# Nanobody variants against a scytalone dehydratase-like protein

The starting design is a nanobody that sits with its three CDR loops against a helix and neighboring loops of its target, a scytalone dehydratase-like domain-containing protein from sordariomyceta. Every structure and binding outcome here is a computational prediction, and none comes from an assay.

Target sequence: MAKQPSFQDIIGCQAALYEWAESYDTKDWERLSKIVAPVLRIDYRSFLNMLWEEMPAEQFIAMASDQNVLGNKRLKTQHLVGVTKWVQTSENEITGYHQMRVAHQRYKDDELKEVEIKGHAHGKGTVWYRRVDEVWKFAGIEPDIRWGEYDHEKIFERHE

Starting design: EVQLVESGGGLVQPGGSLRLSCAASGFELKYSIMYWVRQAPGKGLEWVSEIWNLSGKTKYPDSVKGRFTISRDNAKNTLYLQMNSLRPEDTAVYYCAKLNVFSNSIESLYRGQGTLVTVSS

Predicted structure:
Amino acid sequence: MAKQPSFQDIIGCQAALYEWAESYDTKDWERLSKIVAPVLRIDYRSFLNMLWEEMPAEQFIAMASDQNVLGNKRLKTQHLVGVTKWVQTSENEITGYHQMRVAHQRYKDDELKEVEIKGHAHGKGTVWYRRVDEVWKFAGIEPDIRWGEYDHEKIFERHE
Amino acid sequence: EVQLVESGGGLVQPGGSLRLSCAASGFELKYSIMYWVRQAPGKGLEWVSEIWNLSGKTKYPDSVKGRFTISRDNAKNTLYLQMNSLRPEDTAVYYCAKLNVFSNSIESLYRGQGTLVTVSS
């Protein structure tokens, strides 16, 4: 039977999660690199039909920072995380089931004044955490986007 | 918009050297996994080097290991391929390439127009 993590371990996972969200929302990829595990499980099967069971951290950062993803300087986001169910699955592994909303707003140009498109994702994020050298690290994510608001499906669509 | 512009190709004799350059814009090399790939006449795309973003780790297939060196200058946002001890079988169009996060195929990499390298007597 999986057990509930200690309060101290939950605080450690929450710290990693905050750094993940803040790094994404401020596009601070060096900050992100400090709190990701060396290898991650990235499960995007629900919307890309892709699963990486052992993605190297540097590849994860290259993916997040891609100019067609979060590296697009005209795209503002907020990864809002709500209440969480915590399950410890082994001594060094914790799973968090997070209520999650992600706001997206893309602007027409680099002045970031006129909105081109907006769309928001609503659902759950399953996040895996791993203890690495006594520090809990972000070790993977499986988004479950239950519904999108506005033009969410077009946020990452490229135009020629 | 991602743009990759290769240069430095040309005609060289066997045993010679060339240095290829790739000017990148629309993204930062510092955070990207970058590649050089080539296409010989009548053949498919072949990976010839890669450089990882943060660590700067490099990888090469056996066909070019020890002869080719990938490097980058993050301040200039420019990728390089130093090619030494060139052989006729190195004749190809060489492309600078960036990881496509939505595909696992070499053909789906974001590539520039390429630069032709011809190794011939």
């Amino acid at each position: 039977m999986a057990k509930q993590p200690s309060f101290q371990d939950i605080i450690g996972c929450q710290a990693a999660l905050y750094e993940w969200a803040e790094s994404y929302d401020t596009k601070d990829w060096e900050r992100l690199s400090k709190i990701v595990a060396p290898v991650l499980r990235i499960d995007y099967r629900s919307f890309l039909n892709m699963l990486w069971e052992e993605m190297p951290a540097e590849q994860f950062i290259a993916m997040a920072s891609d100019q067609n993803v979060l590296g697009n300087k005209r795209l503002k986001t907020q990864h809002l995380v709500g209440v969480t169910k915590w399950v410890q699955t082994s001594e060094n592994e914790i799973t968090g089931y997070h209520q999650m909303r992600v706001a997206h707003q893309r602007y027409k140009d680099d002045e970031l004044k006129e909105v081109e498109i907006k769309g928001h994702a609503h659902g759950k994020g399953t996040v895996w955490y791993r203890r690495v050298d006594e520090v809990w690290k972000f070790a993977g994510i499986e988004p479950d986007i239950r519904w999108g608001e506005y033009d969410h499906e077009k946020i990452f669509e490229r135009h020629e | 918009e991602v743009q990759l512009v290769e240069s430095g190709g040309g005609l060289v004799q066997p045993g010679g050297s060339l240095r290829l350059s790739c000017a990148a814009s629309g993204f930062e090399l510092k955070y990207s996994i970058m590649y050089w790939v080539r296409q010989a006449p009548g053949k498919g795309l072949e990976w010839v080097s890669e450089i990882w973003n943060l660590s700067g780790k490099t990888k090469y297939p056996d066909s070019v290991k020890g002869r080719f060196t990938i490097s980058r200058d993050n301040a200039k946002n420019t990728l390089y391929l130093q090619m030494n001890s060139l052989r006729p079988e190195d004749t190809a169009v060489y492309y600078c390439a960036k990881l496509n996060v939505f595909s696992n195929s070499i053909e789906s990499l974001y590539r520039g127009q390429g630069t032709l390298v011809t190794v011939s007597s």

Numbering is sequential along each chain and follows no antibody scheme. In CDR2, binder residues W52, N53, L54 and S55 gather around target E58. In CDR1, binder Y31 meets target W29 and S65, while binder I33 lies against target Q59 and A62. In CDR3, K98 forms a salt bridge with target D66, V101 touches target M63 and D66, F102 rests on target L48 and V69, and Y110 hydrogen-bonds to target N68. Framework V2 touches target Q67.

Each trial makes one mutation in the binder and compares the result with the parent, meaning the best design so far.

1. W52→D in CDR2 lowers predicted affinity. The tryptophan lies against target P56 and E58, whereas aspartate loses P56 and brings a negative charge close to the glutamate. Binder S55 also loses its hydrogen bonds to that glutamate. Repulsion and lost packing probably outweigh the gains, which include a salt bridge from binder E28 to target K73. The parent stays.

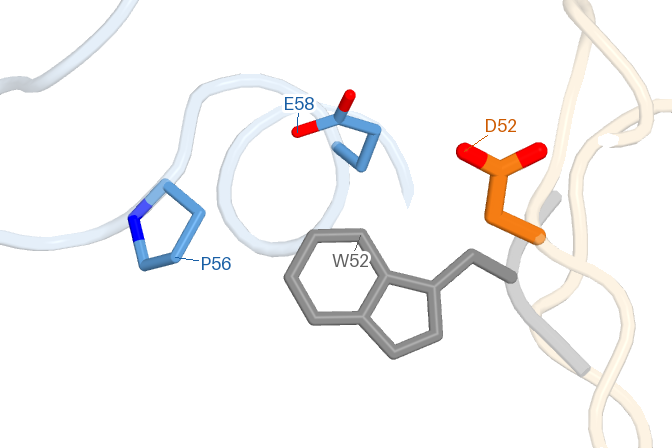
W52→D beside target P56 and E58, with the old side chain gray, the new one orange and target residues blue. These views use one predicted model apiece and draw its polar contacts as dashes; a bond that most other predictions lack is treated as absent in the text.

2. Under L54→G in CDR2, predicted affinity goes down sharply. The leucine touches target E58 and hydrogen-bonds to it through the backbone. The variant cannot be placed reliably, so its contacts are unknown, though glycine may both remove packing and loosen the loop. L54 is kept.

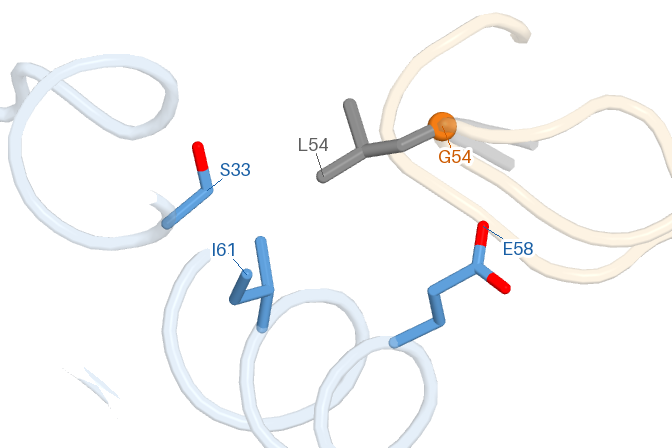
L54→G laid onto the parent's pose, with target S33, E58 and I61.

3. Calculations indicate that G56→K in CDR2 is neutral toward complex formation. The glycine has no lasting contact with the target, and lysine only grazes target E58. An opposite charge this peripheral apparently adds little, and the mutation is not carried forward.

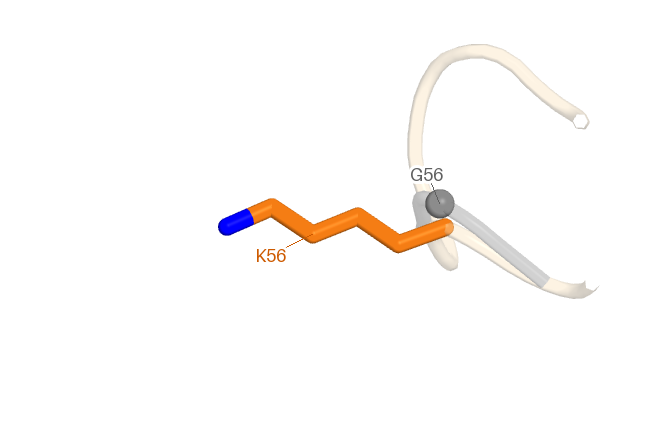
G56→K, with no target residue close enough to draw.

4. Against the parent, the S55→A variant loses on predicted affinity. This CDR2 serine hydrogen-bonds to target E58 through both backbone and side chain. Alanine keeps neither bond, which suggests that the hydroxyl also helps hold the backbone in position. S55 stays.

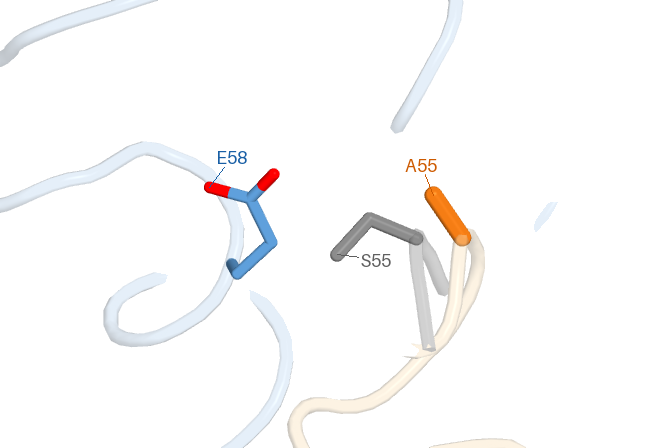
S55→A beside target E58.

5. The V101→Q variant in CDR3 is expected to bind less tightly than the parent. Valine rests against target M63 and D66. A longer, polar side chain may suit the methionine surface less well, but the variant has no dependable pose in which to check this. The parent is unchanged.

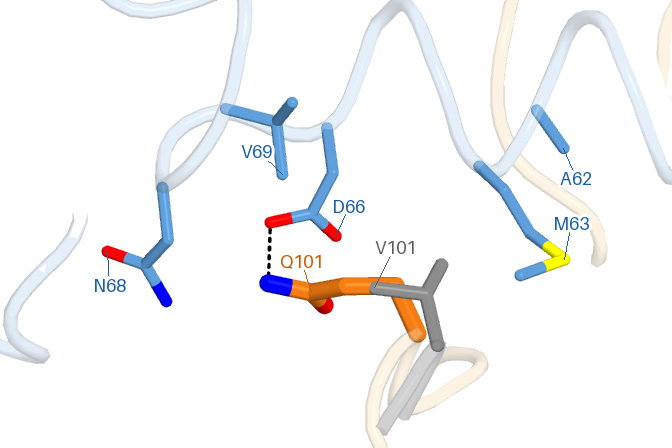
V101→Q with target A62, M63, D66, N68 and V69.

6. N53→R in CDR2 brings a large fall in predicted affinity. The asparagine fits against target E58 and hydrogen-bonds to its backbone. Arginine might seem a natural partner for glutamate, yet the modelled complex is uncertain, perhaps because so long a side chain cannot fit here. N53 is retained.

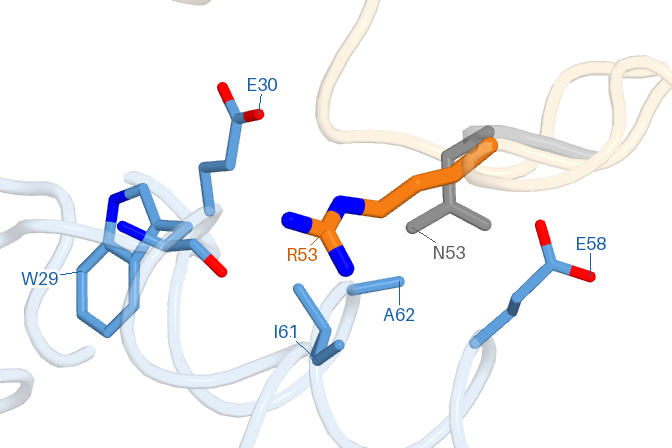
N53→R laid onto the parent's pose, with target W29, E30, E58, I61 and A62.

7. Under L54→Y, computed affinity drops steeply. No trustworthy pose shows what becomes of the leucine's packing and backbone bond with target E58. Since both glycine and tyrosine fare badly, the position seems to need something close to leucine in size and shape. The parent stands.

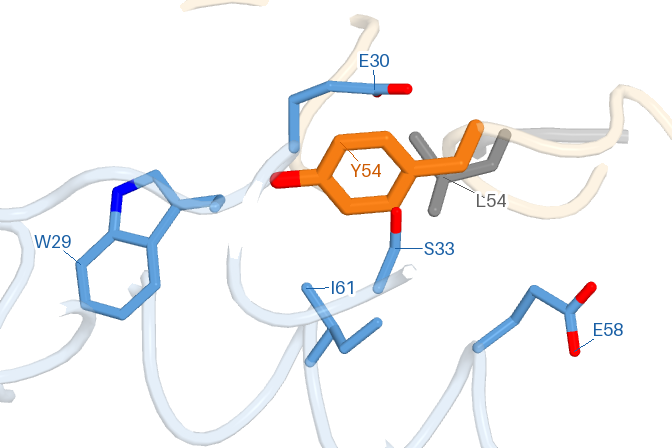
L54→Y with target W29, E30, S33, E58 and I61.

8. Calculations indicate that L99→W in CDR3 strongly favors complex formation. Leucine only brushes target D66, while tryptophan lies across Q59, A62 and M63 of the target helix. The broad indole ring probably buries surface that leucine cannot reach, including the nonpolar alanine and methionine side chains. This variant becomes the parent.

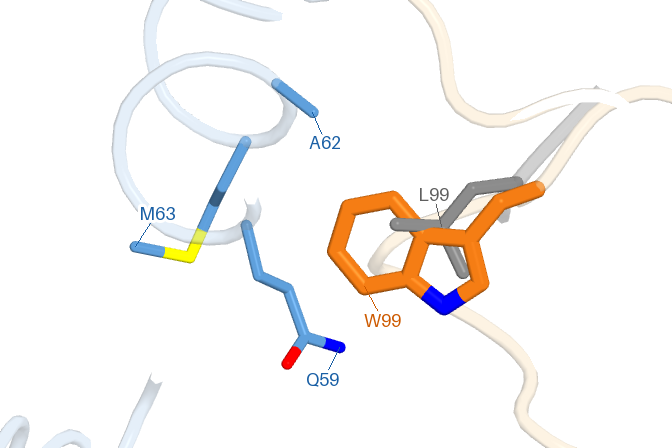
L99→W with target Q59, A62 and M63.

9. Against the new parent, the N100→D variant in CDR3 ties on predicted affinity. Asparagine makes no consistent target contact. Aspartate gains a salt bridge to target R158 and a hydrogen bond to target N68, and the backbone of binder S108 also bonds to that arginine. However, the new charge sits near target D66, and binder Y110 loses its bond to target N68. Gains and costs appear to cancel, so N100 stays.

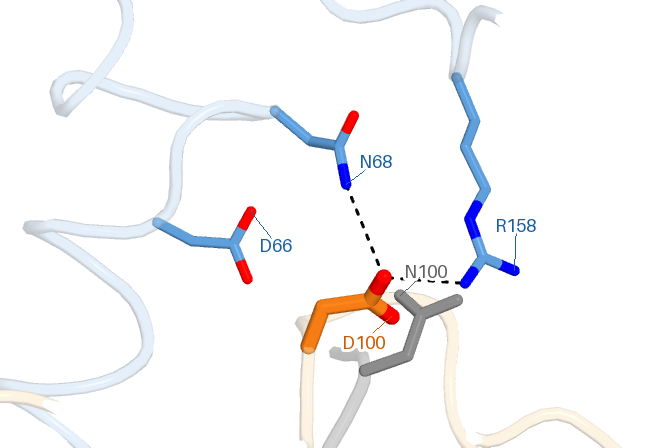
N100→D with target D66, N68 and R158.

10. The W52→V variant is expected to bind far less tightly than the parent. The tryptophan now covers target P56, E58 and Q59, of which valine reaches only E58. Binder L54 and S55 also lose their backbone bonds to that glutamate, and new CDR1 contacts do not compensate. Together with trial 1, this suggests that the large ring supports the whole CDR2 arrangement. It is kept.

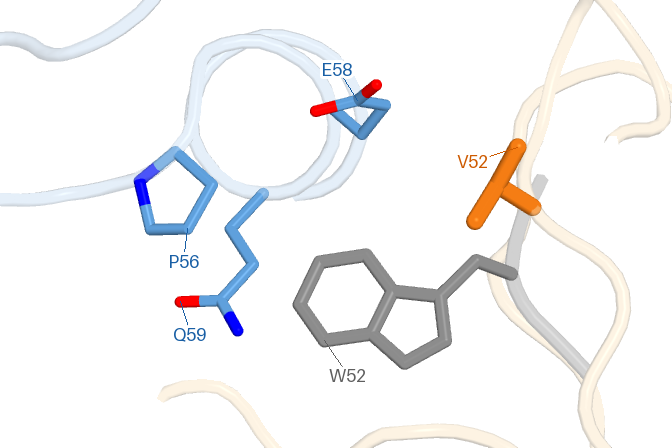
W52→V with target P56, E58 and Q59.

11. V101→R registers a decrease in predicted affinity. In this parent, valine touches only target M63. Arginine keeps that contact, reaches target V69 and forms a salt bridge with target D66, while binder E28 pairs with target K73. But binder L54 lets go of target E58, and binder Y110 of target N68. Accommodating the long side chain may shift the binder at the expense of other contacts. The mutation is set aside.

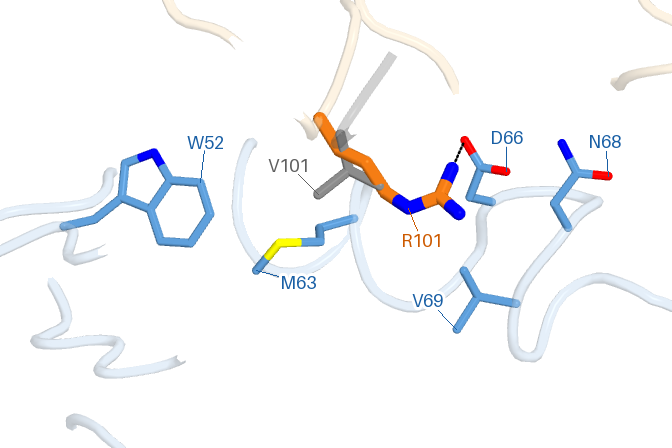
V101→R with the target's W52, M63, D66, N68 and V69.

12. Under S55→D, modelled affinity falls a long way. The backbone bond to target E58 survives, but the serine's side-chain bond gives way to a carboxylate pressed against the glutamate. Charge repulsion plausibly explains the large penalty, which comes despite a backbone bond gained between binder Y31 and target S65. Serine remains.

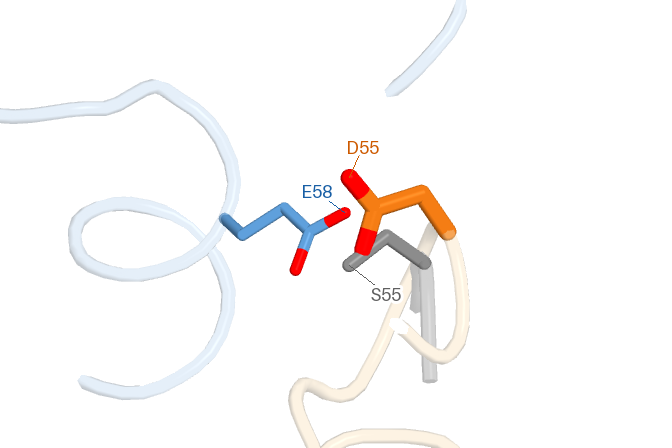
S55→D beside target E58.

13. Calculations indicate that N53→H strongly disfavors complex formation. Like asparagine, histidine touches target E58 and hydrogen-bonds to its backbone, so the contacts do not explain the result. Taken with the arginine variant, it may reflect poor tolerance of larger side chains. N53 stays.

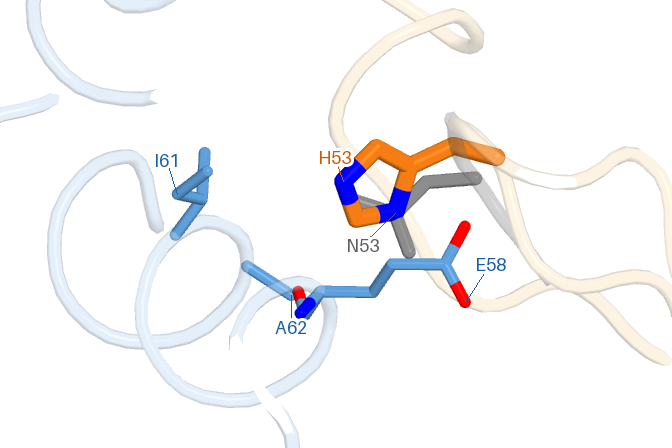
N53→H with target E58, I61 and A62.

14. Against the parent, the S55→R variant loses on computed affinity. Arginine trades the serine's hydrogen bonds for a salt bridge to the same target residue, E58. Binder L54 gains contact with target S33 but loses its backbone bond to the glutamate. The close hydrogen bonding that serine allows seems worth more than an opposite charge, and the parent is retained.

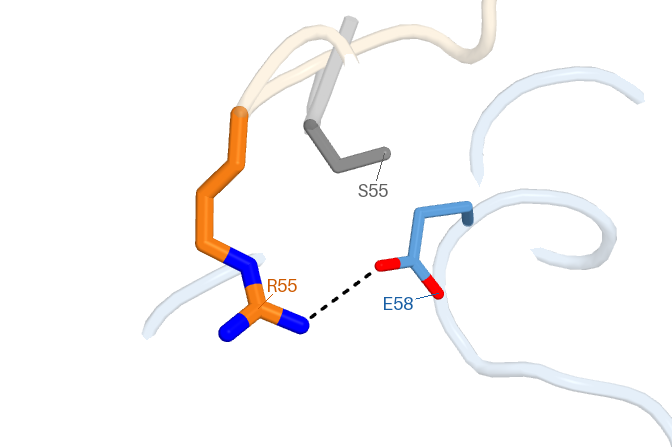
S55→R beside target E58.

15. The G26→A variant in CDR1 is predicted to bind about as well as the parent. Both residues merely skim target Q67, so the added methyl group appears to have little to bury or disturb. G26 is kept.

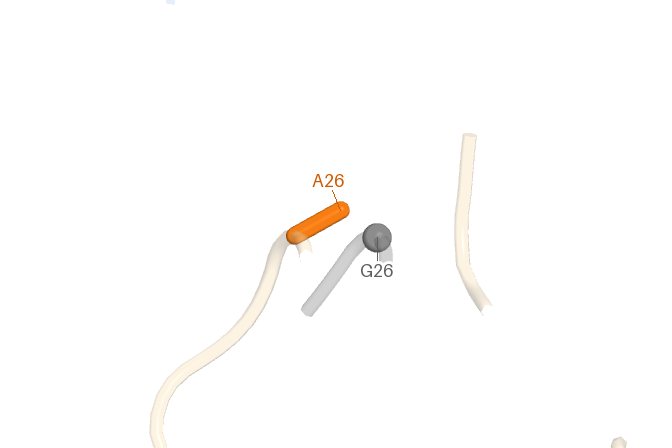
G26→A, with no target residue close enough to draw.

16. Y110→H in CDR3 leaves predicted affinity about level. Tyrosine hydrogen-bonds to target N68, whereas histidine finds no regular partner. That bond probably contributes little, as often happens when water can satisfy the same groups. The parent keeps Y110.

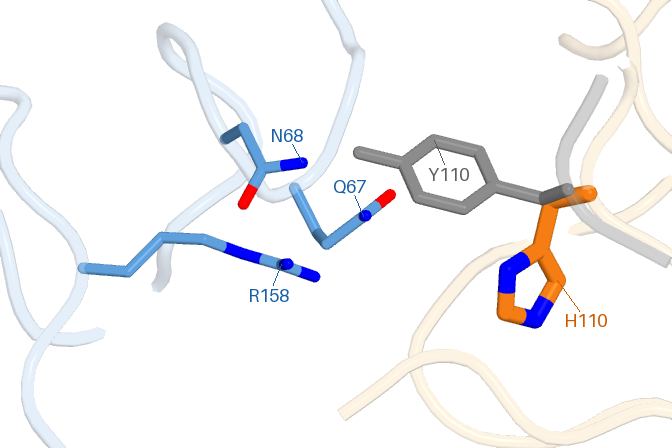
Y110→H with target Q67, N68 and R158.

17. Under V101→P, predicted affinity goes up. Proline keeps the valine's contact with target M63 and adds one with target D66. Unlike glutamine and arginine, it is compact and nonpolar, and its ring restricts the backbone, which may hold CDR3 in a suitable shape. This variant, which also carries W99, becomes the parent.

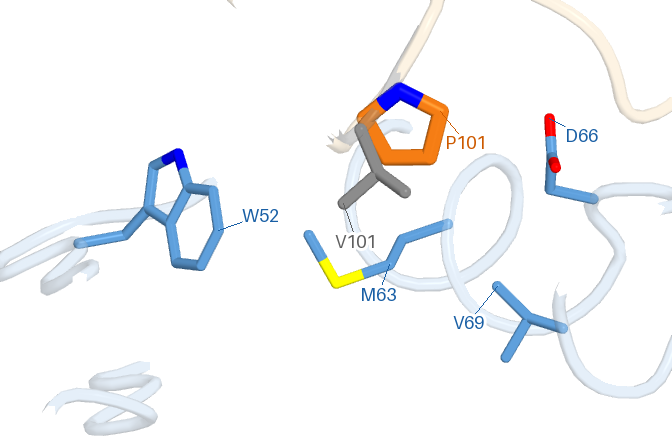
V101→P with the target's W52, M63, D66 and V69.

18. Calculations indicate that L29→F in CDR1 favors complex formation. Neither residue has a persistent target contact, but binder F27 now rests against target Q67. The effect is presumably indirect, with the larger ring adjusting how CDR1 packs within the nanobody. The mutation is carried forward.

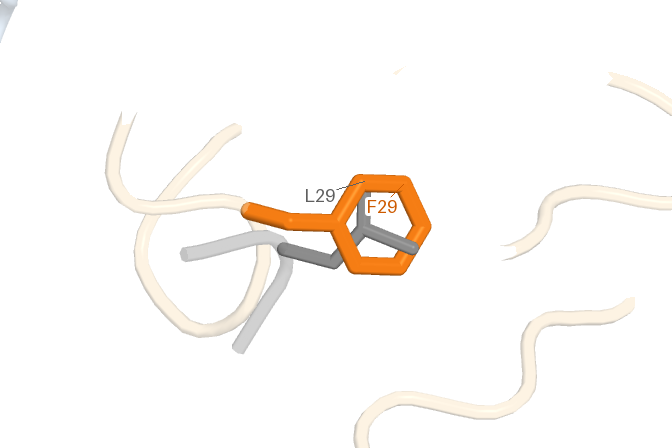
L29→F, with no target residue close enough to draw.

The best design of the series combines L29→F, L99→W and V101→P. It is predicted to bind far more strongly than the starting design, and its interface is modelled with confidence.

Final design: EVQLVESGGGLVQPGGSLRLSCAASGFEFKYSIMYWVRQAPGKGLEWVSEIWNLSGKTKYPDSVKGRFTISRDNAKNTLYLQMNSLRPEDTAVYYCAKWNPFSNSIESLYRGQGTLVTVSS

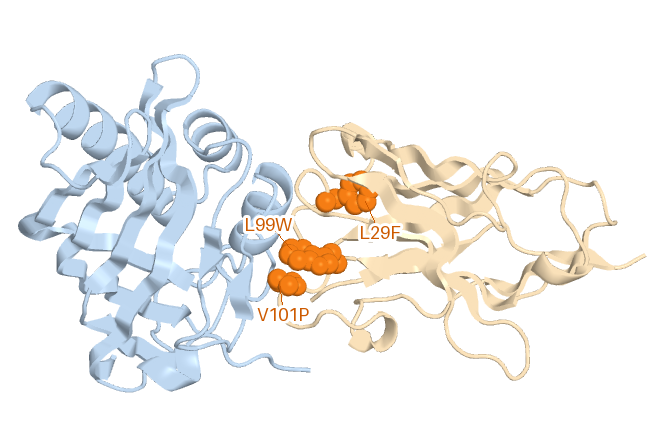
The whole final complex, with the target pale blue, the binder pale orange and side chains that differ from the start as orange spheres.

The predictions favor a binder that surrounds target E58 with a closely fitted CDR2: a large aromatic at 52, asparagine at 53, leucine at 54 and a small hydrogen-bonding serine at 55. In CDR3 they favor a broad ring at 99 over target Q59, A62 and M63, and a compact, rigid residue at 101. Phenylalanine at binder position 29 seems to help from behind the interface. Binder Y31, I33, K98 and F102 also make contacts, though no trial tests their worth, while the substitutions tried at 26, 56, 100 and 110 make little difference.

The predictions disfavor acidic side chains beside target E58, smaller residues at binder positions 52 and 54, bulkier ones at 53 and 54, and long polar ones at 101. They also give no net reward for a new salt bridge when it comes with the loss of CDR2 backbone bonds to target E58.